Tuning a Minibinder Against a Bacterial Transposase Family Protein

The target is a transposase family protein from Bacteria, possibly a single domain of it: MTQQELFAAALGLVAPWKVVRIEFSAAEKRLDIHLDFDRGSLFPCPNCQALGKAYDTTDDCWRHLNFFQHAAFLHARVPRCDCQSCHTIRKVAVPWARPGSGFYPFV
The starting binder, a 78-residue minibinder: SNYFKEGSDFIYLFYEMMVKGSKEADKRVEKKIKKLKKKKKKKGKKVTEKDIFSVKIDVSIEFFEKYIKKQKKKKKKQ

This is the structural model for those sequences.
Amino acid sequence: MTQQELFAAALGLVAPWKVVRIEFSAAEKRLDIHLDFDRGSLFPCPNCQALGKAYDTTDDCWRHLNFFQHAAFLHARVPRCDCQSCHTIRKVAVPWARPGSGFYPFV
Amino acid sequence: SNYFKEGSDFIYLFYEMMVKGSKEADKRVEKKIKKLKKKKKKKGKKVTEKDIFSVKIDVSIEFFEKYIKKQKKKKKKQ
């Protein structure tokens, strides 16, 4: 198992999402995980689940669970789905977070 | 089934593994780093930031594989 595969599994990633870069700093006690998708990827419409293309993207960052003593941050460009079935353009749900909420509620 | 719940369950359980098992995981890392320091000292070298990350990744894989094995047993009993 590679480190990219480990974090993909830990984050619950499903296609088309993948880990593309990991930056580790022992000095800053920080881990930055960069998530992305391939050009031409399709996303489920938030309303009807029909697959649609990315219309545009917005960069976002989430405070993730720690990796040992390191603060973990997730970075992704989040697409809006251009749904041909609903005729809407809406922000997709990401596998690691609920729409409009933080990455993971602390218990 | 909740599609969000499945992704959250993995992330949540990874959090519980790392937080609840943090002392055990930290001890495992400490042991591996001590061995690596000894080995590198014989060669006149030091443990690097990259080495520390690799050790933490290896320990995380060990704990994650144990977790996956336990979840398969739970599904079998359901």
Every structure here is a computer model, and every binding effect is a prediction made by scoring those modelled interfaces, not a laboratory measurement.

1. The I11->K + E49->D variant is a keeper: it is predicted to bind the target better than the starting binder, which serves as the first template. In the template, I11 on the binder's first helix rests against the target's L11, W96 and Y104. K11 gives that up and only grazes the target's A10 and P95. On helix 2, D49 does the same work as E49, touching the target's S25 and A26 and hydrogen-bonding to the backbone of A26. The pose also shifts. Binder residue F10 reaches the target's L6, I52 reaches F24 and K56 reaches H70, while I61 loses L6 and F64 loses A9. The new contacts may outweigh the lost ones, but the two mutations came together and can't be credited separately. Both carry forward.

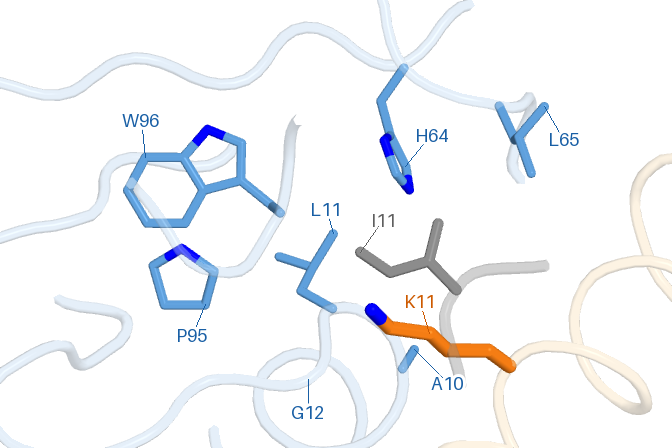
Close-up of I11->K, with the old side chain in gray, the new one in orange, and the target's A10, L11, G12, H64, L65, P95 and W96 in blue. Each close-up shows one of several predicted models, with close polar atoms joined by dashes; the text counts only contacts that most of the models share.

2. Change: K56->M. Effect on the binder's hold on the target: tighter, by prediction. In the template, K56 on helix 2 lies against the target's F67, F68 and H70 and hydrogen-bonds to Q69 and H70. M56 has no such hydrogen bonds, but it keeps the contacts with F67, F68 and H70 and adds F24. Nearby, binder residue D49 also meets F24, and I57 and S60 both meet F67. This mutation stands alone, so the gain is its own. A likely reason is that an uncharged, flexible methionine suits this largely aromatic patch better than a charged lysine does. M56 joins the template.

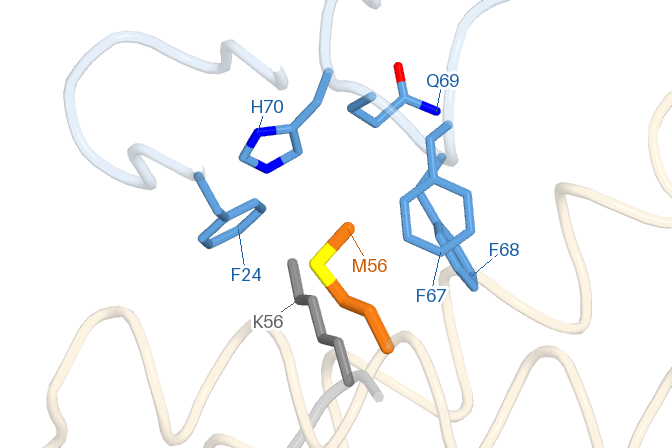
Close-up of K56->M beside the target's F24, F67, F68, Q69 and H70.

3. With F4->I + K11->L + M56->I + I57->Q installed, the binder is expected to prove far inferior to the template, which stays as it was. The model finds no placement it can trust, so there are no new contacts to read. In the template, F4 has no steady contact, K11 touches the target's A10, L11 and G12, M56 covers F24, F67, F68 and H70, and I57 sits among Q3, L6, F7 and F67. Three of the mutations swap in nonpolar side chains. The fourth puts a polar glutamine where I57 met mostly greasy residues, which may be costly, though nothing here isolates it.

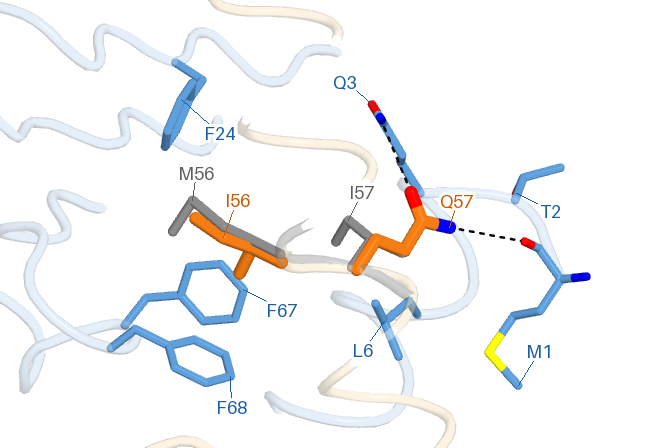
Close-up of M56->I and I57->Q, with the target's M1, T2, Q3, L6, F24, F67 and F68.

4. Put simply, G7->P + F53->W + I57->M + S60->H makes this binder stick to the target more tightly, according to the prediction. On helix 2, W53 keeps most of F53's contacts, namely the target's Q3, F7, I22, F24 and L31. It gives up F67 and gains a hydrogen bond to Q3. M57 trades L6 and F67 for F68, and H60 moves from F67 to F68. P7, in the loop before helix 1, makes no steady contact. The pose shifts, and binder residue M18 now meets F7, A10 and F67, while F10 loses A9, A25 loses F68 and D26 loses its hydrogen bond to Q69. Tryptophan's larger aromatic surface may help in this pocket, but the four mutations share the credit. All four enter the template.

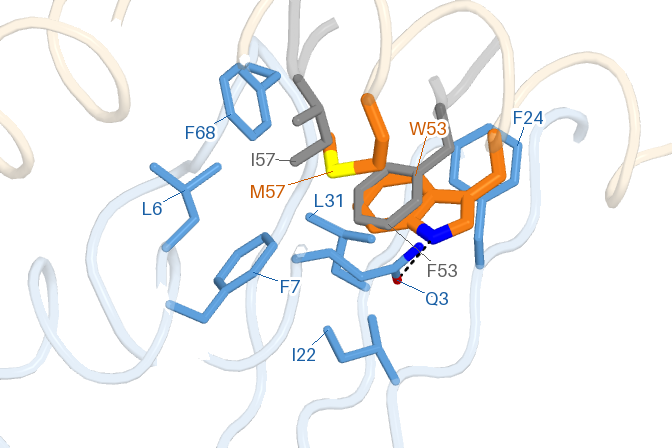
Close-up of F53->W and I57->M, with the target's Q3, L6, F7, I22, F24, L31 and F68.

5. The Y3->F + K11->Q + D26->R + I52->K variant is a drop: it is predicted to bind the target worse than the template. Some contacts actually improve. R26 hydrogen-bonds to the target's Q69 and lies against it, where D26 only brushed it, and binder residue Y15 picks up H64. Q11 lightly touches several residues around the target's A10, and F3 touches nothing, as Y3 did before it. On helix 2, however, I52 sat firmly on the target's F24, and K52 only grazes F24 and A26. Putting a charge beside that phenylalanine may be part of the cost, though the mutations can't be separated.

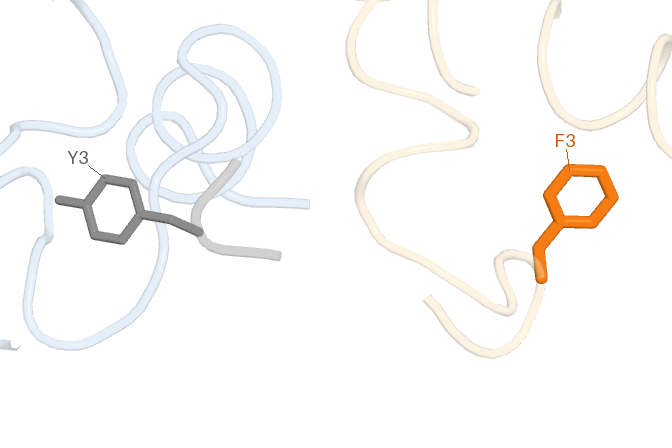
Close-up of Y3->F, with the old binder laid onto the new pose and no target residue close enough to be drawn.

6. Change: V19->L + W53->F. Effect on the binder's hold on the target: looser, by prediction, so the template stands. F53 still covers the target's Q3, F7, I22, F24 and L31, but the hydrogen bond that W53 made to Q3 is gone. On helix 1, V19 touched the target's L65 and F67, and L19 keeps only L65. Binder residue D26 regains a hydrogen bond to Q69, which evidently doesn't make up the difference. The lost hydrogen bond and the smaller aromatic ring are plausible causes, but V19->L may contribute too.

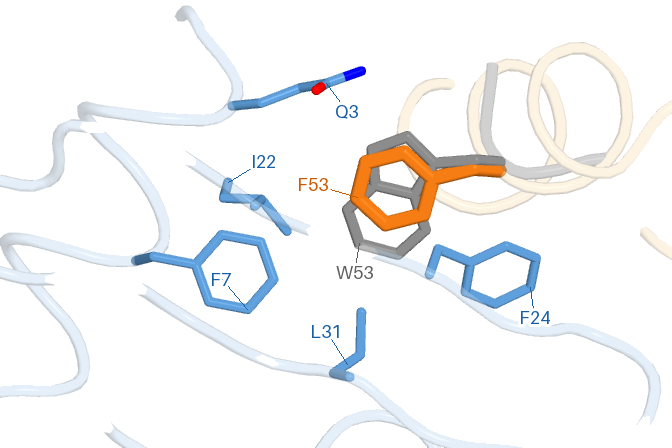
Close-up of W53->F, with the target's Q3, F7, I22, F24 and L31.

7. With Y3->L + A25->I installed, the binder is predicted to prove inferior to the template, which is kept. Neither position has steady contact with the target, before or after. What changes is the pose. Binder residue M18 lets go of the target's F7, A10 and F67, while F10 gains A9, F14 gains F68 and D26 gains a hydrogen bond to Q69. With contacts both lost and won, the interface doesn't clearly explain the result.

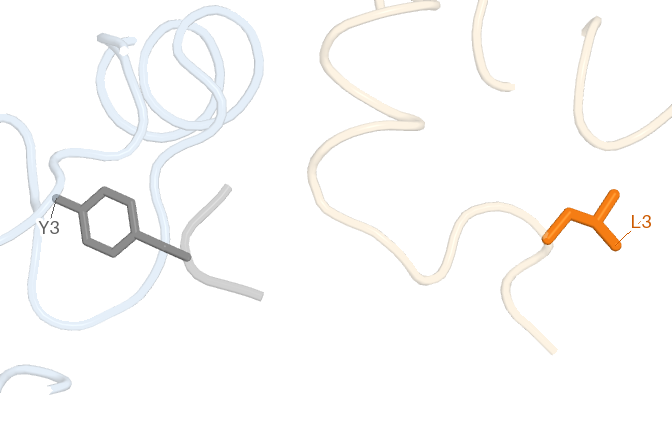
Close-up of Y3->L, with the old binder laid onto the new pose and no target residue close enough to be drawn.

8. Put simply, F14->I makes this binder stick to the target about as well as before, the prediction says, and the template is unchanged. F14, on helix 1, lies against the target's A9 and A10. I14 turns up against L6 instead, and its neighbor Y15 takes over contact with A10. One nonpolar side chain replaces another on a nonpolar part of the target, which may be why little is gained or lost.

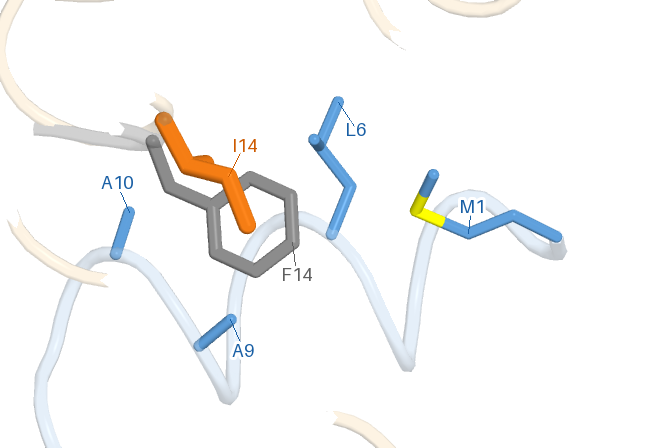
Close-up of F14->I, with the target's M1, L6, A9 and A10.

9. The Y3->F variant brings no gain and no loss: its predicted binding is about equal to the template's, which remains in place. Y3 sits in the loop at the start of the binder and has no steady contact with the target, and neither does F3. The mutation only removes a hydroxyl group, at a position that does no visible work in the interface, so an even result is unsurprising.

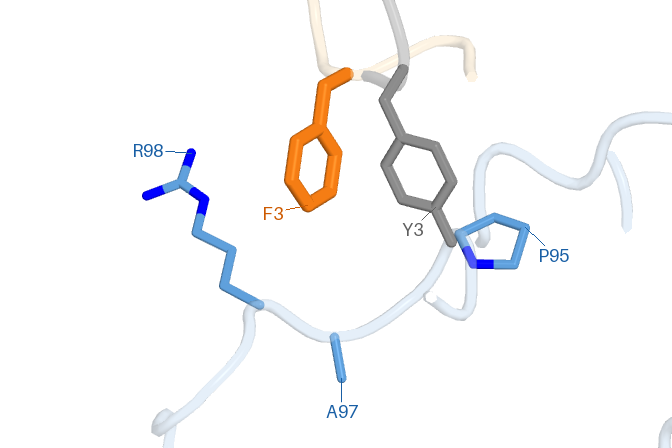
Close-up of Y3->F, with the old binder laid onto the new pose and the target's P95, A97 and R98 shown.

10. Change: D49->M + F64->L. Effect on the binder's hold on the target: much looser, by prediction, so neither mutation is kept. The model can't settle on a reliable placement for this design. Both positions are on helix 2. In the template, D49 touches the target's F24, and F64 touches M1 near the other end of the helix. Those contacts are too modest to account for so large a drop, and with no trustworthy pose the cause stays open.

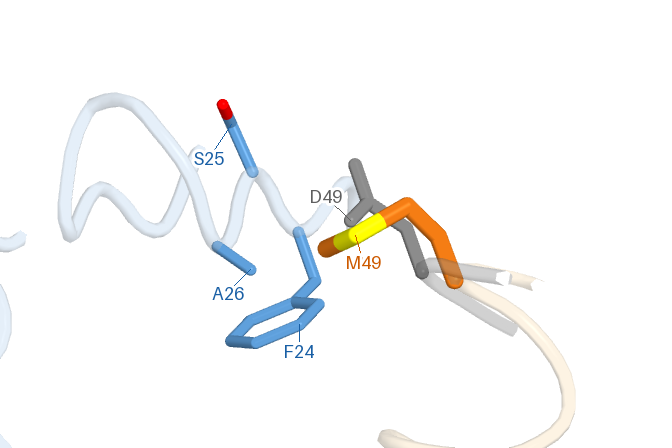
Close-up of D49->M, with the variant laid onto the earlier design's pose beside the target's F24, S25 and A26.

11. With F4->Y + E6->R + Y15->F + E65->P installed, the binder is predicted to prove far inferior to the template, which again stays. Two of the changes gain contacts: Y4 meets the target's P95, and F15 meets A10, H64 and F67. R6 touches nothing, like E6 before it. On helix 2, E65 had hydrogen-bonded to the backbone of the target's M1. P65 makes no steady contact, and binder residues I61 and F64 lose M1 as well. Proline has no side-chain group to make that hydrogen bond and tends to disturb helices, so it is a plausible culprit, but not a proven one.

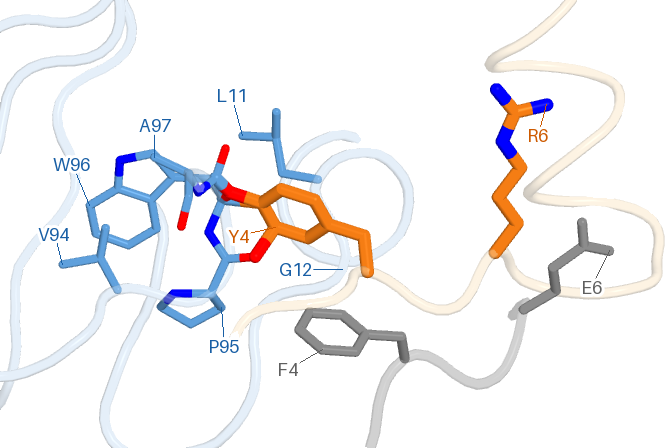
Close-up of F4->Y and E6->R, with the old binder laid onto the new pose and the target's L11, G12, V94, P95, W96 and A97 shown.

12. Put simply, M57->R + E65->T makes this binder stick to the target far less tightly, in the prediction, and the template holds. No dependable pose emerges. In the template, M57 rests on the target's Q3, F7 and F68, and E65 hydrogen-bonds to the backbone of M1. A charged arginine is a poor match for the two phenylalanines, which may explain part of the loss. Replacing E65 may matter too, and this design can't tell the two apart.

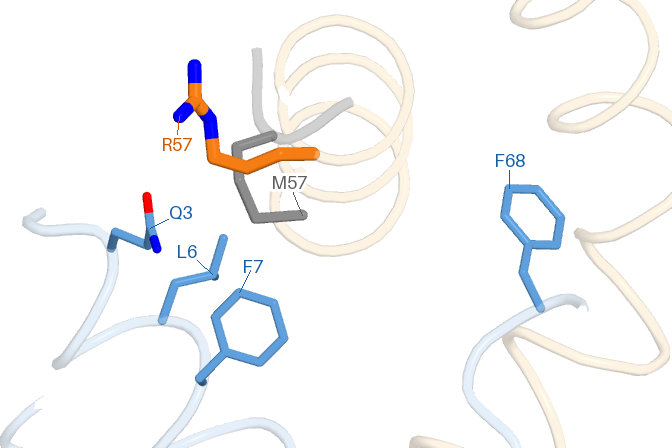
Close-up of M57->R, with the target's Q3, L6, F7 and F68.

13. The F10->L + V19->A variant is a keeper, predicted to bind the target better than the template. Both positions are on helix 1. F10 had no steady contact, and L10 now rests on the target's A9. V19 gives up L65 and F67, since A19 touches nothing. The pose shifts: F14 gains the target's F68, and the side chain of Y15 hydrogen-bonds to the backbone of A10, while M18 loses F7, A10 and F67. The smaller side chains may let helix 1 settle differently, but the contacts don't show which mutation matters more. Both go into the template.

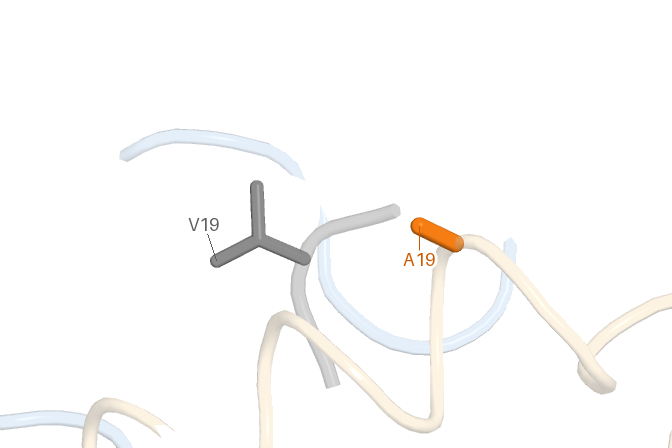
Close-up of V19->A, with the old binder laid onto the new pose and no target residue close enough to be drawn.

14. Change: K11->Y + I52->L. Effect on the binder's hold on the target: neither tighter nor looser, by prediction, so the template doesn't change. Y11 touches the target's A10, L11 and G12, where K11 touched only G12. L52 sits on F24 just as I52 did, and binder residue D49 gains a hydrogen bond to the backbone of A26. These extra contacts bring no predicted benefit, and the model doesn't show why.

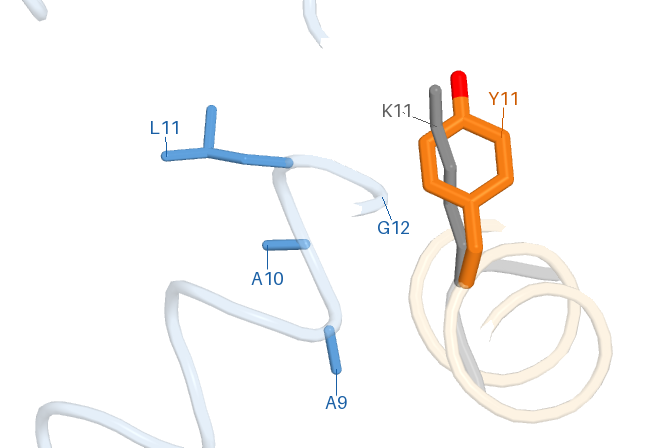
Close-up of K11->Y, with the target's A9, A10, L11 and G12.

15. With W53->H + M57->K installed, the binder is predicted to prove far inferior to the template, and both mutations are left out. The modelled pose can't be trusted. In the template, W53 packs against the target's Q3, F7, I22, F24 and L31 and hydrogen-bonds to Q3, and M57 covers Q3, L6, F7 and F68. Histidine is smaller and more polar than tryptophan, and lysine brings a charge, so both changes probably suit this greasy region poorly. Their shares of the loss can't be divided.

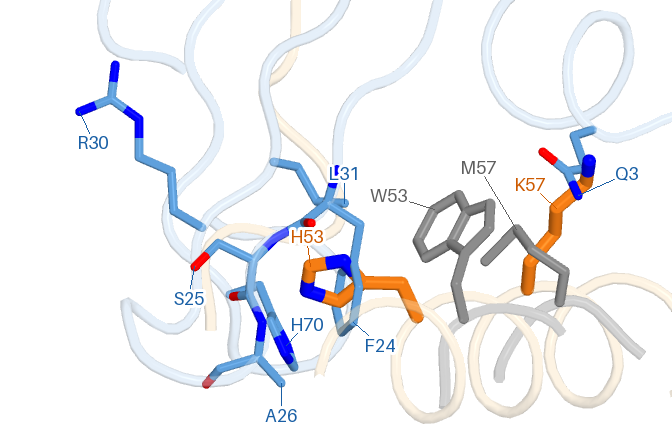
Close-up of W53->H and M57->K, with the variant laid onto the earlier design's pose and the target's Q3, F24, S25, A26, R30, L31 and H70 shown.

16. Put simply, F14->M makes this binder stick to the target less tightly, by prediction, and the template keeps its phenylalanine. F14 now spans the target's L6, A10, F67 and F68, whereas M14 reaches only L6 and A9. The pose shifts as well. Y15 loses its hydrogen bond to the backbone of A10, M57 loses F7 and I61 loses M1, though M18 gains F67. The lost aromatic ring, which had two target phenylalanines beside it, is a likely reason.

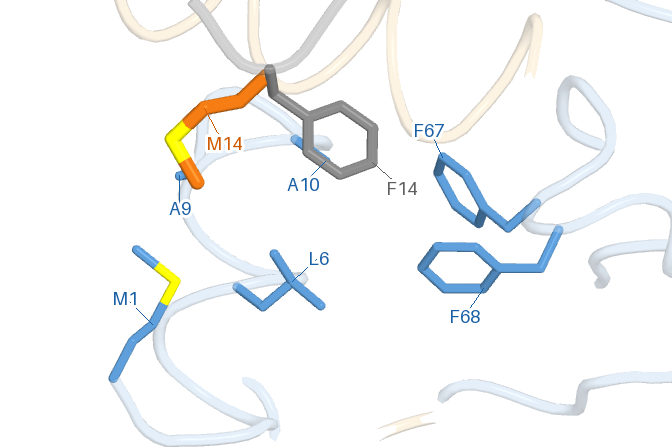
Close-up of F14->M, with the target's M1, L6, A9, A10, F67 and F68.

17. The F14->L variant is a drop, predicted to bind the target worse than the template. L14 holds on to the target's L6 and A10 and adds A9, but it no longer touches F67 or F68. As with F14->M, Y15 loses its hydrogen bond to A10, M57 loses F7 and I61 loses M1, while M18 gains F67. Leucine is nonpolar but has no aromatic ring, so the same inference applies. The template is unchanged.

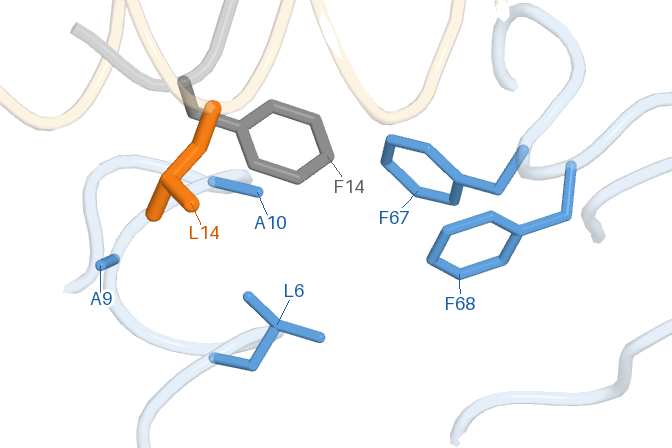
Close-up of F14->L, with the target's L6, A9, A10, F67 and F68.

The best design overall is therefore the one made by F10->L + V19->A, which also carries I11->K, E49->D, K56->M, G7->P, F53->W, I57->M and S60->H. Its predicted binding is far better than the starting binder's.
The final binder: SNYFKEPSDLKYLFYEMMAKGSKEADKRVEKKIKKLKKKKKKKGKKVTDKDIWSVMMDVHIEFFEKYIKKQKKKKKKQ

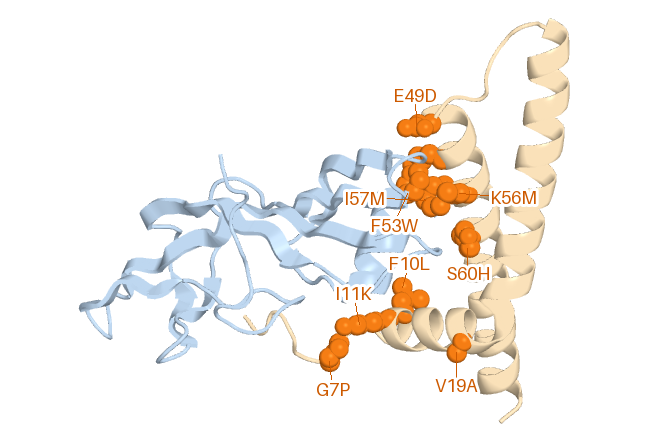
The whole final complex, with the target in pale blue, the binder in pale orange, and the side chains that differ from the start as orange spheres.

What this target wants from a binder

The predictions favor a second helix that lays large nonpolar side chains across the target's Q3, L6, F7, F24 and F68. Position 53 seems to want a big aromatic: tryptophan arrived in a winning group, while phenylalanine and histidine each appeared in a losing pair. Position 57 accepts isoleucine or methionine, and glutamine, arginine and lysine there all belong to designs predicted to be far worse, though never alone. At position 56, methionine beats lysine on its own evidence. Position 52 does well with isoleucine or leucine against F24, and lysine appears there only in a losing group.

On the first helix, phenylalanine is the safest choice at position 14. In the final setting, methionine and leucine each weaken predicted binding by themselves. Isoleucine made no difference earlier, when F14 wasn't yet touching F68, so the preference may depend on the pose.

Near the ends of helix 2, the predictions lean toward keeping an acidic residue at 49, beside F24, and glutamate at 65, which hydrogen-bonds to the backbone of M1. Phenylalanine at 64 also looks worth keeping. The evidence for all three comes from grouped mutations. L10, A19, P7 and H60 came in with winning groups and were never tested alone.

Some positions are forgiving. Y3->F alone changes nothing, and position 11 tolerates lysine or tyrosine. What to avoid, above all, is a charged or strongly polar side chain facing the target's phenylalanines. It is also unwise to judge a design by added contacts alone, since several designs gained some and were still predicted to bind no better, or worse.